# Mutating a nanobody against a rhodanese-like protein

The target is a rhodanese-like domain-containing protein from Bacteroidales.

Target sequence: MFNFLKTIMSPTSPEKLKELIGKGAELIDVRTREEYDEDHVAESRNIPLDEVALSLAQFDKEKTYVVVCVSGRRSGEAVNILKKEGFMNVHNGGSWNSFLE

Starting nanobody, numbered sequentially along the chain: QVQLQESGGGLVQAGGSLKLSCTASGLTSSINYLGWFRQIARKKREFVASIATSSGRTNYLDSVKGRFIISRDDAKNTLYLQMNSLKPEDTAVYYCAALDGTITSGRISLSFYWGQGTQVTVSS

Modelled complex:
Amino acid sequence: MFNFLKTIMSPTSPEKLKELIGKGAELIDVRTREEYDEDHVAESRNIPLDEVALSLAQFDKEKTYVVVCVSGRRSGEAVNILKKEGFMNVHNGGSWNSFLE
Amino acid sequence: QVQLQESGGGLVQAGGSLKLSCTASGLTSSINYLGWFRQIARKKREFVASIATSSGRTNYLDSVKGRFIISRDDAKNTLYLQMNSLKPEDTAVYYCAALDGTITSGRISLSFYWGQGTQVTVSS
């Protein structure tokens, strides 16, 4: 089950991520608040994974999101949650520190 | 090194227009997008508009689409934002931005370069 979900929710290619961000996609960091407060991409918004399902009102179905975490595992799970709730323009961005500066 | 400097901000009445300029130097071939972001007081910066450096394709925040026009003059290394039909909610510090996307060993590194910002204030 876990490996099957990772396969389905594989990170979006670097080239596509660059395109999405250049077109205005919003970065969502699903790490814990403690992790985010320590260091993060300044333009990103923190919505910890365990709060995503309770925070659906903070997402817009017309907007595009790139979701990040440490390794891509939590961000892949967050993408799965959001897609099940009808947010179809969401992408697994993998590691947050690929987006530093 | 990438350097960006905005100008053209100011005070304008609702319904009015302003044109922002951003002069750029040190742009490399890995700079793929140029754009404008804005920061409304006590909020994170939000995307406003971008232009792809290779194709010239433009993208806009929905709330400004049809009112704002991004353009570029390559001969002057200058990025513009024409802002028409301005509303009080457009009041913000506007930042010029450059996005450098580098792919090394199958990993992406994205870097944003920012100007110092220019204040736009729209009075009702």

All structures and effects on binding described here are computed rather than measured.

## Mutant 1

What does N32S, in the binder's CDR1, do to binding?

Prediction: Improvement. Asparagine and serine both rest against target K18, so the contacts do not explain the gain, though the smaller side chain may fit more easily beside the lysine. This mutant becomes the current lead.

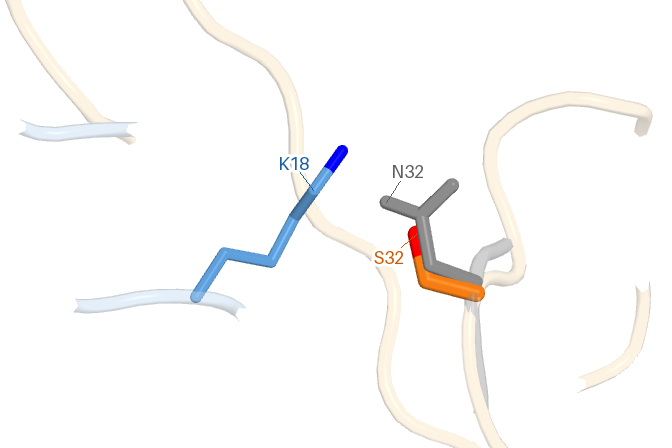
N32S beside target K18, with the old side chain in gray, the new one in orange and the target in blue. Only one of the repeated predictions is pictured each time, with dashes for its possible hydrogen bonds; the description keeps to bonds found in a majority of the models.

## Mutant 2

Does the S32L mutant bind the target more tightly than the current lead?

Prediction: No, binding is far weaker. Serine lies against target K18, whereas the leucine mutant cannot be placed reliably on the target. A bulkier, nonpolar side chain may crowd this spot, and S32 stays.

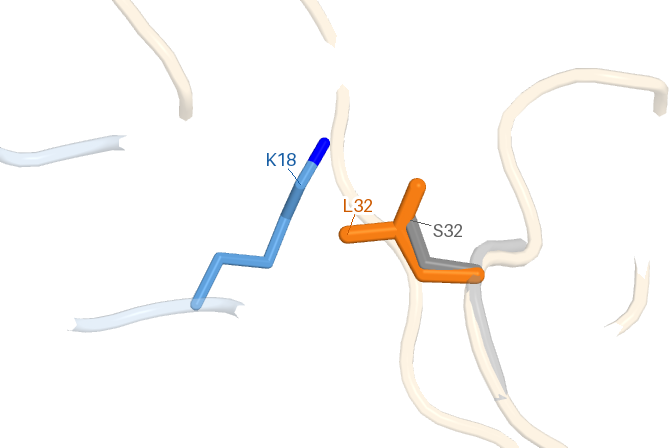
S32L near target K18, overlaid on the earlier design's pose.

## Mutant 3

Would S32N, Y33F, A52S and I108G together be a step backward?

Prediction: Yes, a long one. In the lead, binder S32 touches target K18, Y33 touches G22, and A52 in CDR2 has no lasting partner. I108 in CDR3 covers target P14, L17 and K18. The mutant has no dependable pose. Glycine removes a hydrophobic side chain and asparagine undoes the earlier gain, but their effects cannot be separated from the others.

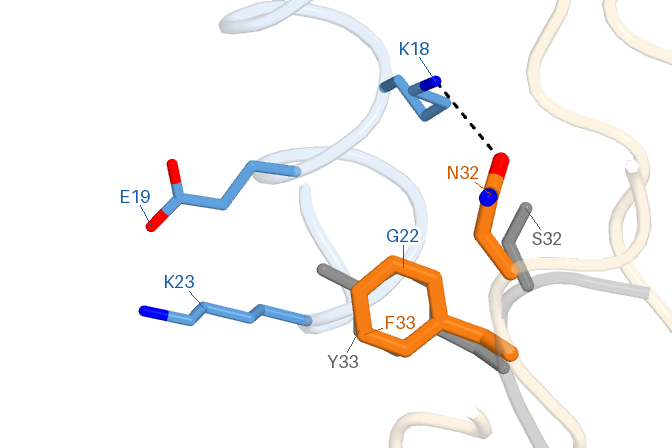
Y33F and S32N with target K18, E19, G22 and K23.

## Mutant 4

Does I108V, in CDR3, give a tighter hold than the current lead has?

Prediction: No, about as tight. Valine, one carbon shorter, keeps the contacts with target P14 and L17 but no longer reaches K18. Either branched hydrophobic residue seems adequate here, and the lead keeps I108.

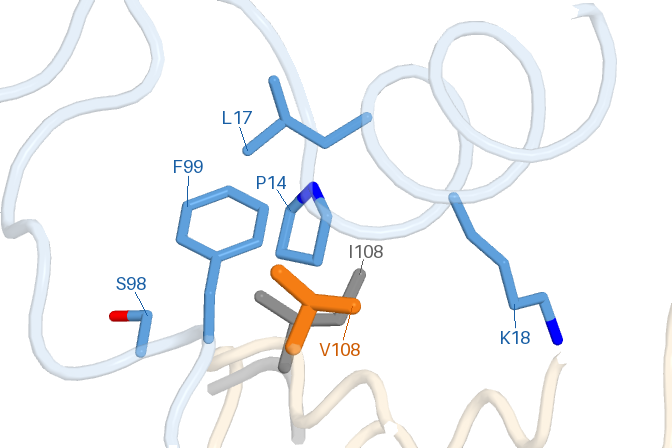
I108V with target P14, L17, K18, S98 and F99.

## Mutant 5

How would you sum up the effect of L99T, G106V, I108T and S109D, all in CDR3?

Prediction: A steep decline. Binder L99 and I108 normally cover target I21 and the P14, L17 and K18 patch, while G106 and S109 only graze P14 and S98. The mutant's placement is uncertain. Two threonines bring hydroxyls to largely nonpolar contacts, a plausible cost, although the other mutations may also disturb the loop.

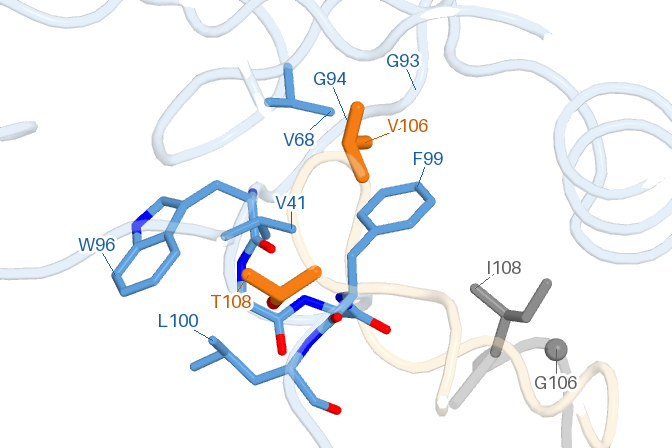
I108T and G106V overlaid on the earlier pose, with target residues including W96, N97, S98, F99 and L100.

## Mutant 6

With S32R, R57K, L99D and F112S, does the binder hold on more tightly than the current lead?

Prediction: No, much more weakly. No convincing complex emerges. Binder L99 and F112 both lie against target I21, and aspartate and serine are poor partners for its hydrocarbon. S32R also puts a positive charge by target K18, while R57K keeps one near K23. Any of these could contribute.

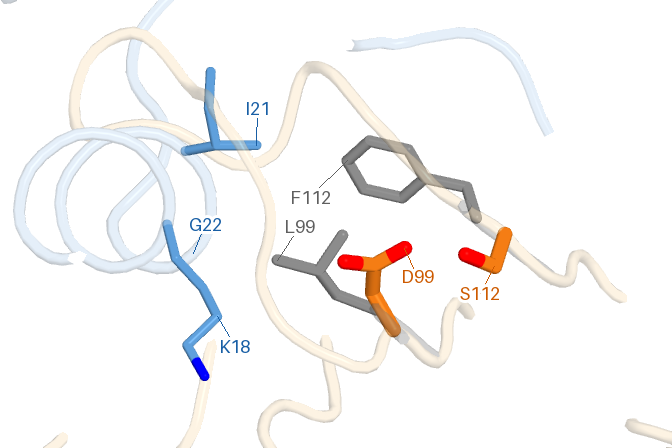
L99D and F112S overlaid on the earlier pose, with target K18, I21 and G22.

## Mutant 7

Is S50G, in CDR2, a setback for this binder?

Prediction: Yes, binding worsens greatly. Binder S50 makes a hydrogen bond to the backbone of target G22. Glycine has no hydroxyl to supply it, and the mutant finds no clear position on the target. Since nothing else changes, that bond is probably an important anchor, though added flexibility could matter too.

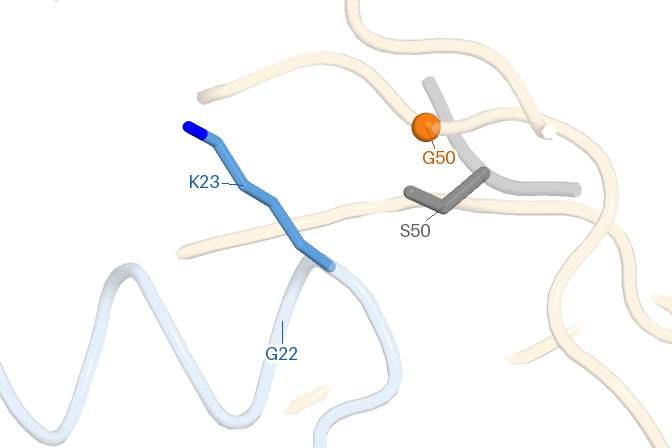
S50G beside target G22 and K23.

## Mutant 8

Does the F112L mutant, altered in CDR3, bind more tightly than the current lead does?

Prediction: No, less tightly. Binder F112 leans on target I21, and with leucine the pose becomes doubtful. Leucine is still hydrophobic, but it may cover I21 less well than the ring when no other mutation compensates. The lead is unchanged.

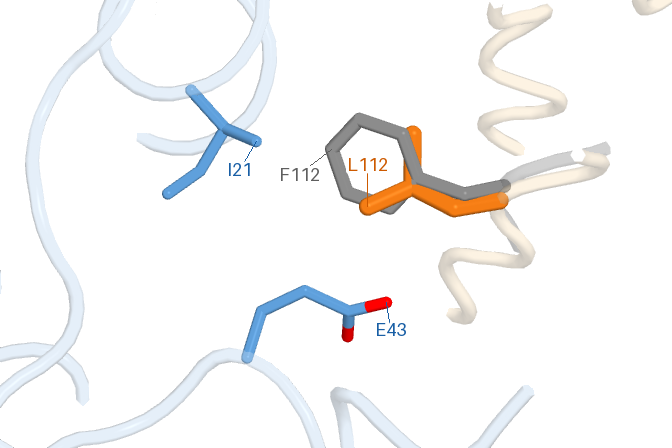
F112L with target I21 and E43.

## Mutant 9

What, in brief, do S32E, R57Q, N59D and G106H do to binding?

Prediction: A sharp decline. Binder S32 meets target K18, R57 and N59 sit by K23, and G106 brushes P14. Offering acids to these lysines and removing a like charge looks attractive, yet no trustworthy pose results. Crowding at 32 or 106 might outweigh the attraction, but no single cause is isolated.

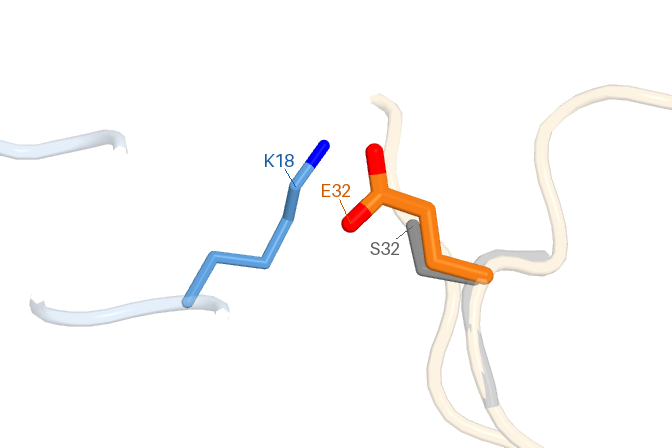
S32E near target K18, overlaid on the earlier pose.

## Mutant 10

Compared with the current lead, does S111Y, in CDR3, tighten binding?

Prediction: No, binding is essentially unchanged. Serine touches target E101, while tyrosine finds no consistent partner. The hydrogen bond from binder K44 to the backbone of target A42 also disappears. Neither contact seems decisive in this setting, and the lead keeps S111.

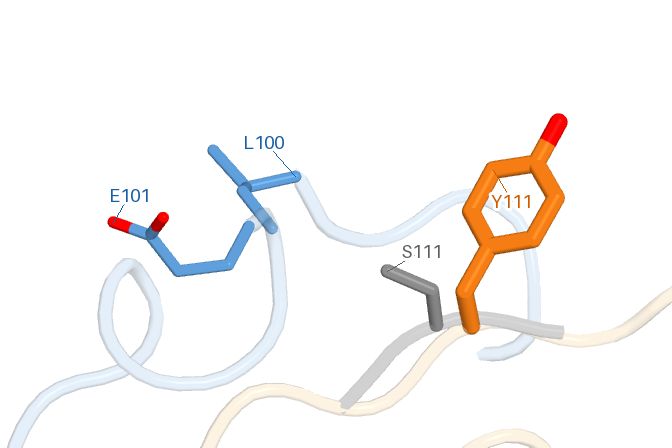
S111Y with target L100 and E101.

## Mutant 11

Would L110M, also in CDR3, be a step backward?

Prediction: No, more like standing still. Methionine keeps leucine's contacts with target K18, I21 and F99 and adds a hydrogen bond between its backbone and that of target S98. The site appears to accept either hydrophobic side chain, and the extra bond brings no clear gain. L110 stays.

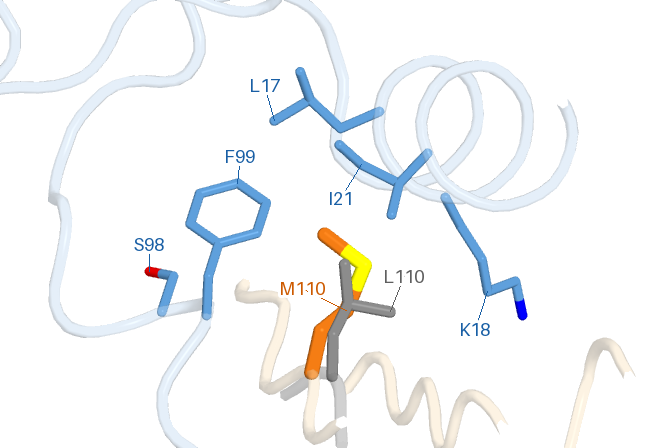
L110M among target L17, K18, I21, S98 and F99.

## Mutant 12

Does the R57Y mutant, altered in CDR2, grip the target more tightly than the current lead?

Prediction: No, about equally. Tyrosine removes the positive charge near target K23 but makes no regular contact of its own. Elsewhere, the backbone of binder G101 gains a hydrogen bond to target K18. The repulsion was perhaps minor to begin with, and R57 is retained.

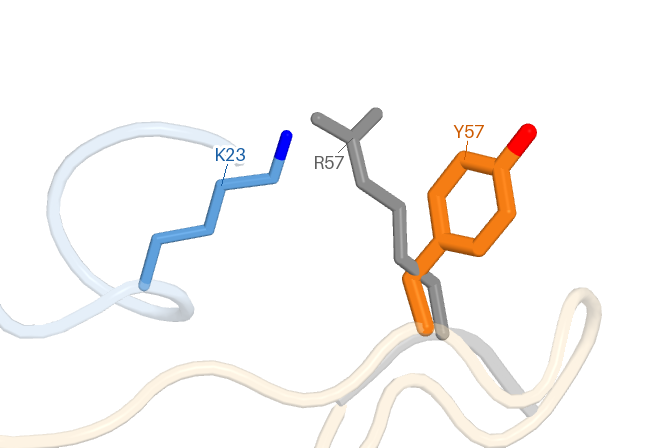
R57Y near target K23.

## Mutant 13

Describe briefly the binding consequence of S32L, S50T, G106V and L110R.

Prediction: A severe decline. The lead's contacts from S32 to target K18, S50 to G22 and G106 faintly to P14 give way to an unresolved pose. L110R brings a charge to a hydrophobic contact with target I21 and F99, next to positive K18. That looks unfavorable, but S32L alone already causes a large predicted loss.

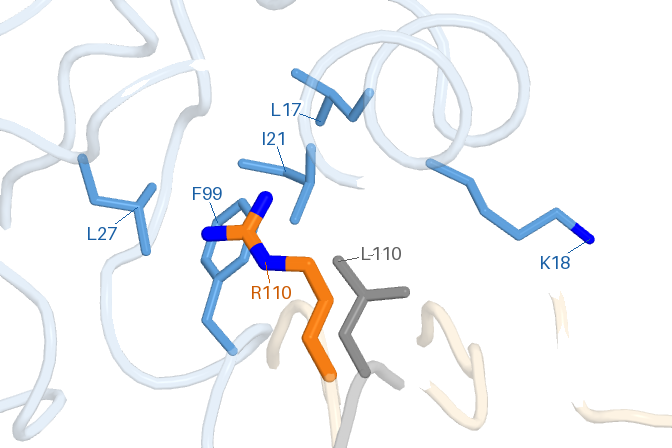
L110R overlaid on the earlier pose, with target L17, K18, I21, L27 and F99.

## Mutant 14

Do S32Y, Y33K, I108T and F112L make a tighter binder than the current lead?

Prediction: No, a far weaker one. The mutant cannot be positioned with confidence. It adds bulk beside target K18, a charge at G22 and a hydroxyl at the P14 and L17 patch, and removes the ring beside I21. Only F112L has been tested alone, with a smaller loss, so the others probably add to the harm.

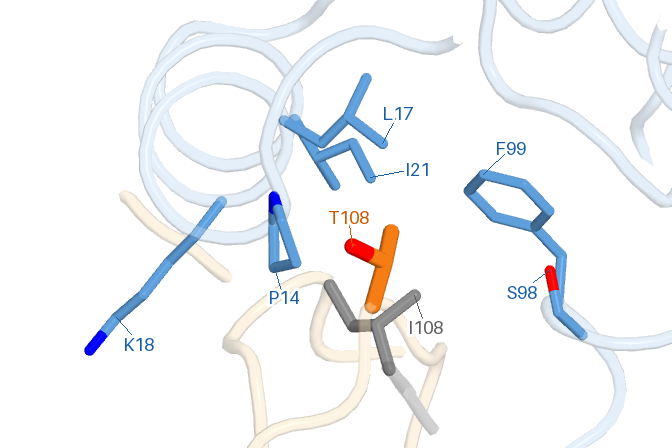
I108T with target P14, L17, K18, I21, S98 and F99.

## Mutant 15

Does the binder lose ground with Y33F, in CDR1?

Prediction: No, it stays about level. Phenylalanine still lies on target G22 and also touches E19, suggesting that the hydroxyl is dispensable. Binder R107 gains a hydrogen bond to target N97, while binder L110 loses contact with K18. The lead keeps Y33.

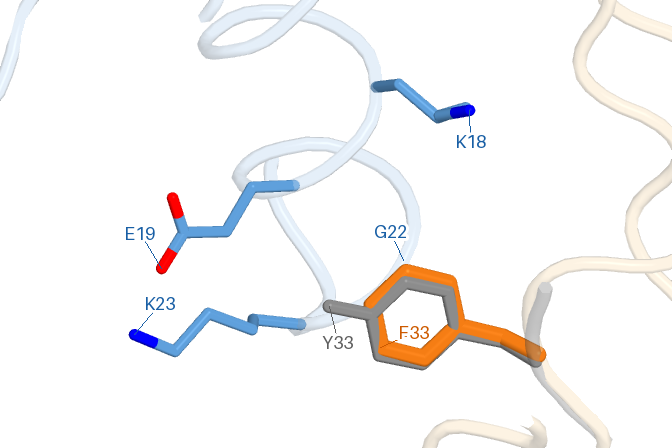
Y33F with target K18, E19, G22 and K23.

## Mutant 16

With S105R, I108V, S111Y and F112E in CDR3, does the mutant bind more tightly than the current lead does?

Prediction: Yes, far more tightly. Binder V108 keeps isoleucine's contacts with target P14, L17 and K18, adds F99, and forms backbone hydrogen bonds with target S98 and L100. Position 111 leaves target E101, its tyrosine now lying on I21 and G22 and hydrogen bonding to the G22 backbone. Position 112 gives up I21, and its glutamate only skims target E101. Position 105 has no stable contact before or after.

Elsewhere, binder R107 settles against target S98 and L100, and binder D62 against target E62. Binder S32 and L110 let go of K18, and W114 no longer rests on E43.

The loop seems to shift, pairing with the target's C-terminal backbone while Y111 replaces F112 on I21. I108V and S111Y each changed little alone, and the other two are untested singly, so credit goes to the set. All four enter the new lead.

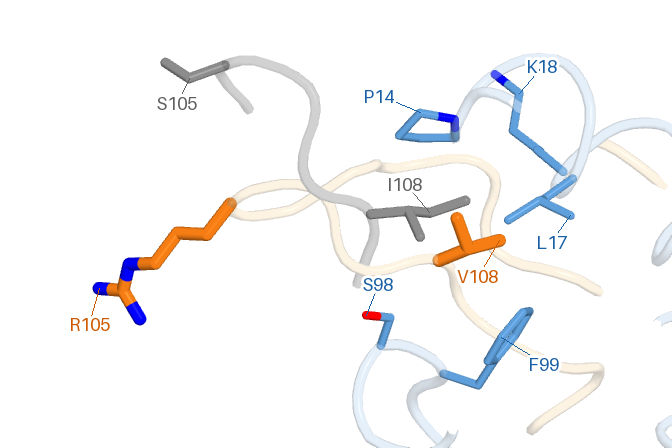
I108V and S105R with target P14, L17, K18, S98 and F99.

## Mutant 17

How do S50T, G101Y, R107H and V108I affect binding?

Prediction: A marked decline. In the lead, binder S50 hydrogen bonds to target G22, the backbone of G101 to K18, and R107 to the backbone of N97. V108 fits against target P14, L17, K18 and F99 while pairing with S98 and L100. The mutant has no secure pose. Extra bulk at 50, 101 and 108, or the shorter reach of histidine, could upset this network, and none is carried forward.

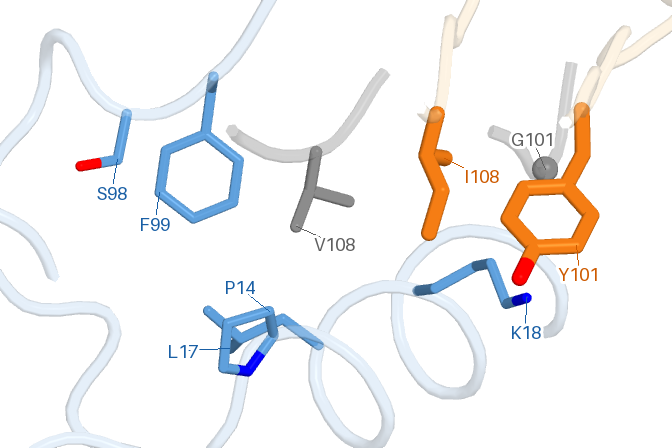
V108I and G101Y overlaid on the earlier pose, with target P14, L17, K18, S98 and F99.

## Mutant 18

Is binding tighter than the current lead's with Y33L, S50T, L99W and L110P?

Prediction: No, it is much weaker. Binder Y33 and S50 normally meet target G22, and L99 meets I21. L110 touches target I21, L27, F99 and E101 and shares a backbone hydrogen bond with L100. The mutant yields no reliable arrangement. Proline lacks a backbone NH and may break that pairing, while tryptophan may crowd I21, though neither effect is isolated.

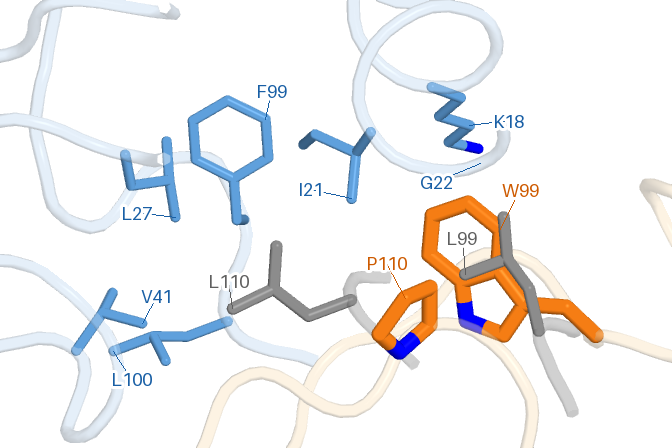
L110P and L99W with target residues including I21, G22, L27, F99 and L100.

## What this target wants from a binder

The best design is mutant 16, carrying N32S, S105R, I108V, S111Y and F112E. Its interface is modelled with confidence, and its predicted binding is far better than the starting nanobody's.

Final sequence: QVQLQESGGGLVQAGGSLKLSCTASGLTSSISYLGWFRQIARKKREFVASIATSSGRTNYLDSVKGRFIISRDDAKNTLYLQMNSLKPEDTAVYYCAALDGTITRGRVSLYEYWGQGTQVTVSS

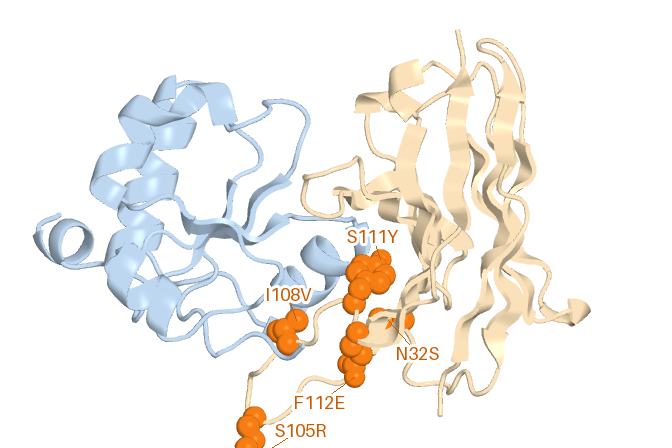
The final complex, with the target in pale blue, the binder in pale orange and the side chains that differ from the start as orange spheres.

The predictions favor hydrophobic cover for target P14, L17, I21 and F99, supplied by binder L99, I103, V108 and L110. Moderately sized side chains suit this surface: valine or isoleucine at 108 and leucine or methionine at 110 performed alike in the earlier lead. In the best design, the backbones of 108 and 110 also pair with target S98 and L100, and R107 reaches N97.

Around target G22, they favor the hydroxyl of binder S50, an aromatic ring at 33, and Y111 as part of the remodelled CDR3. Small serine is the preferred choice at 32. On the framework, binder F47 covers target K23 and G24, while R45 and E46 form salt bridges with target E43 and K63, although these positions are never varied.

The predictions argue against leucine at 32, glycine at 50, and swapping the ring at 112 for leucine with nothing else to cover I21. Polar or charged residues at 99, 108 and 110, and proline at 110, also look risky, though they appear only in combinations.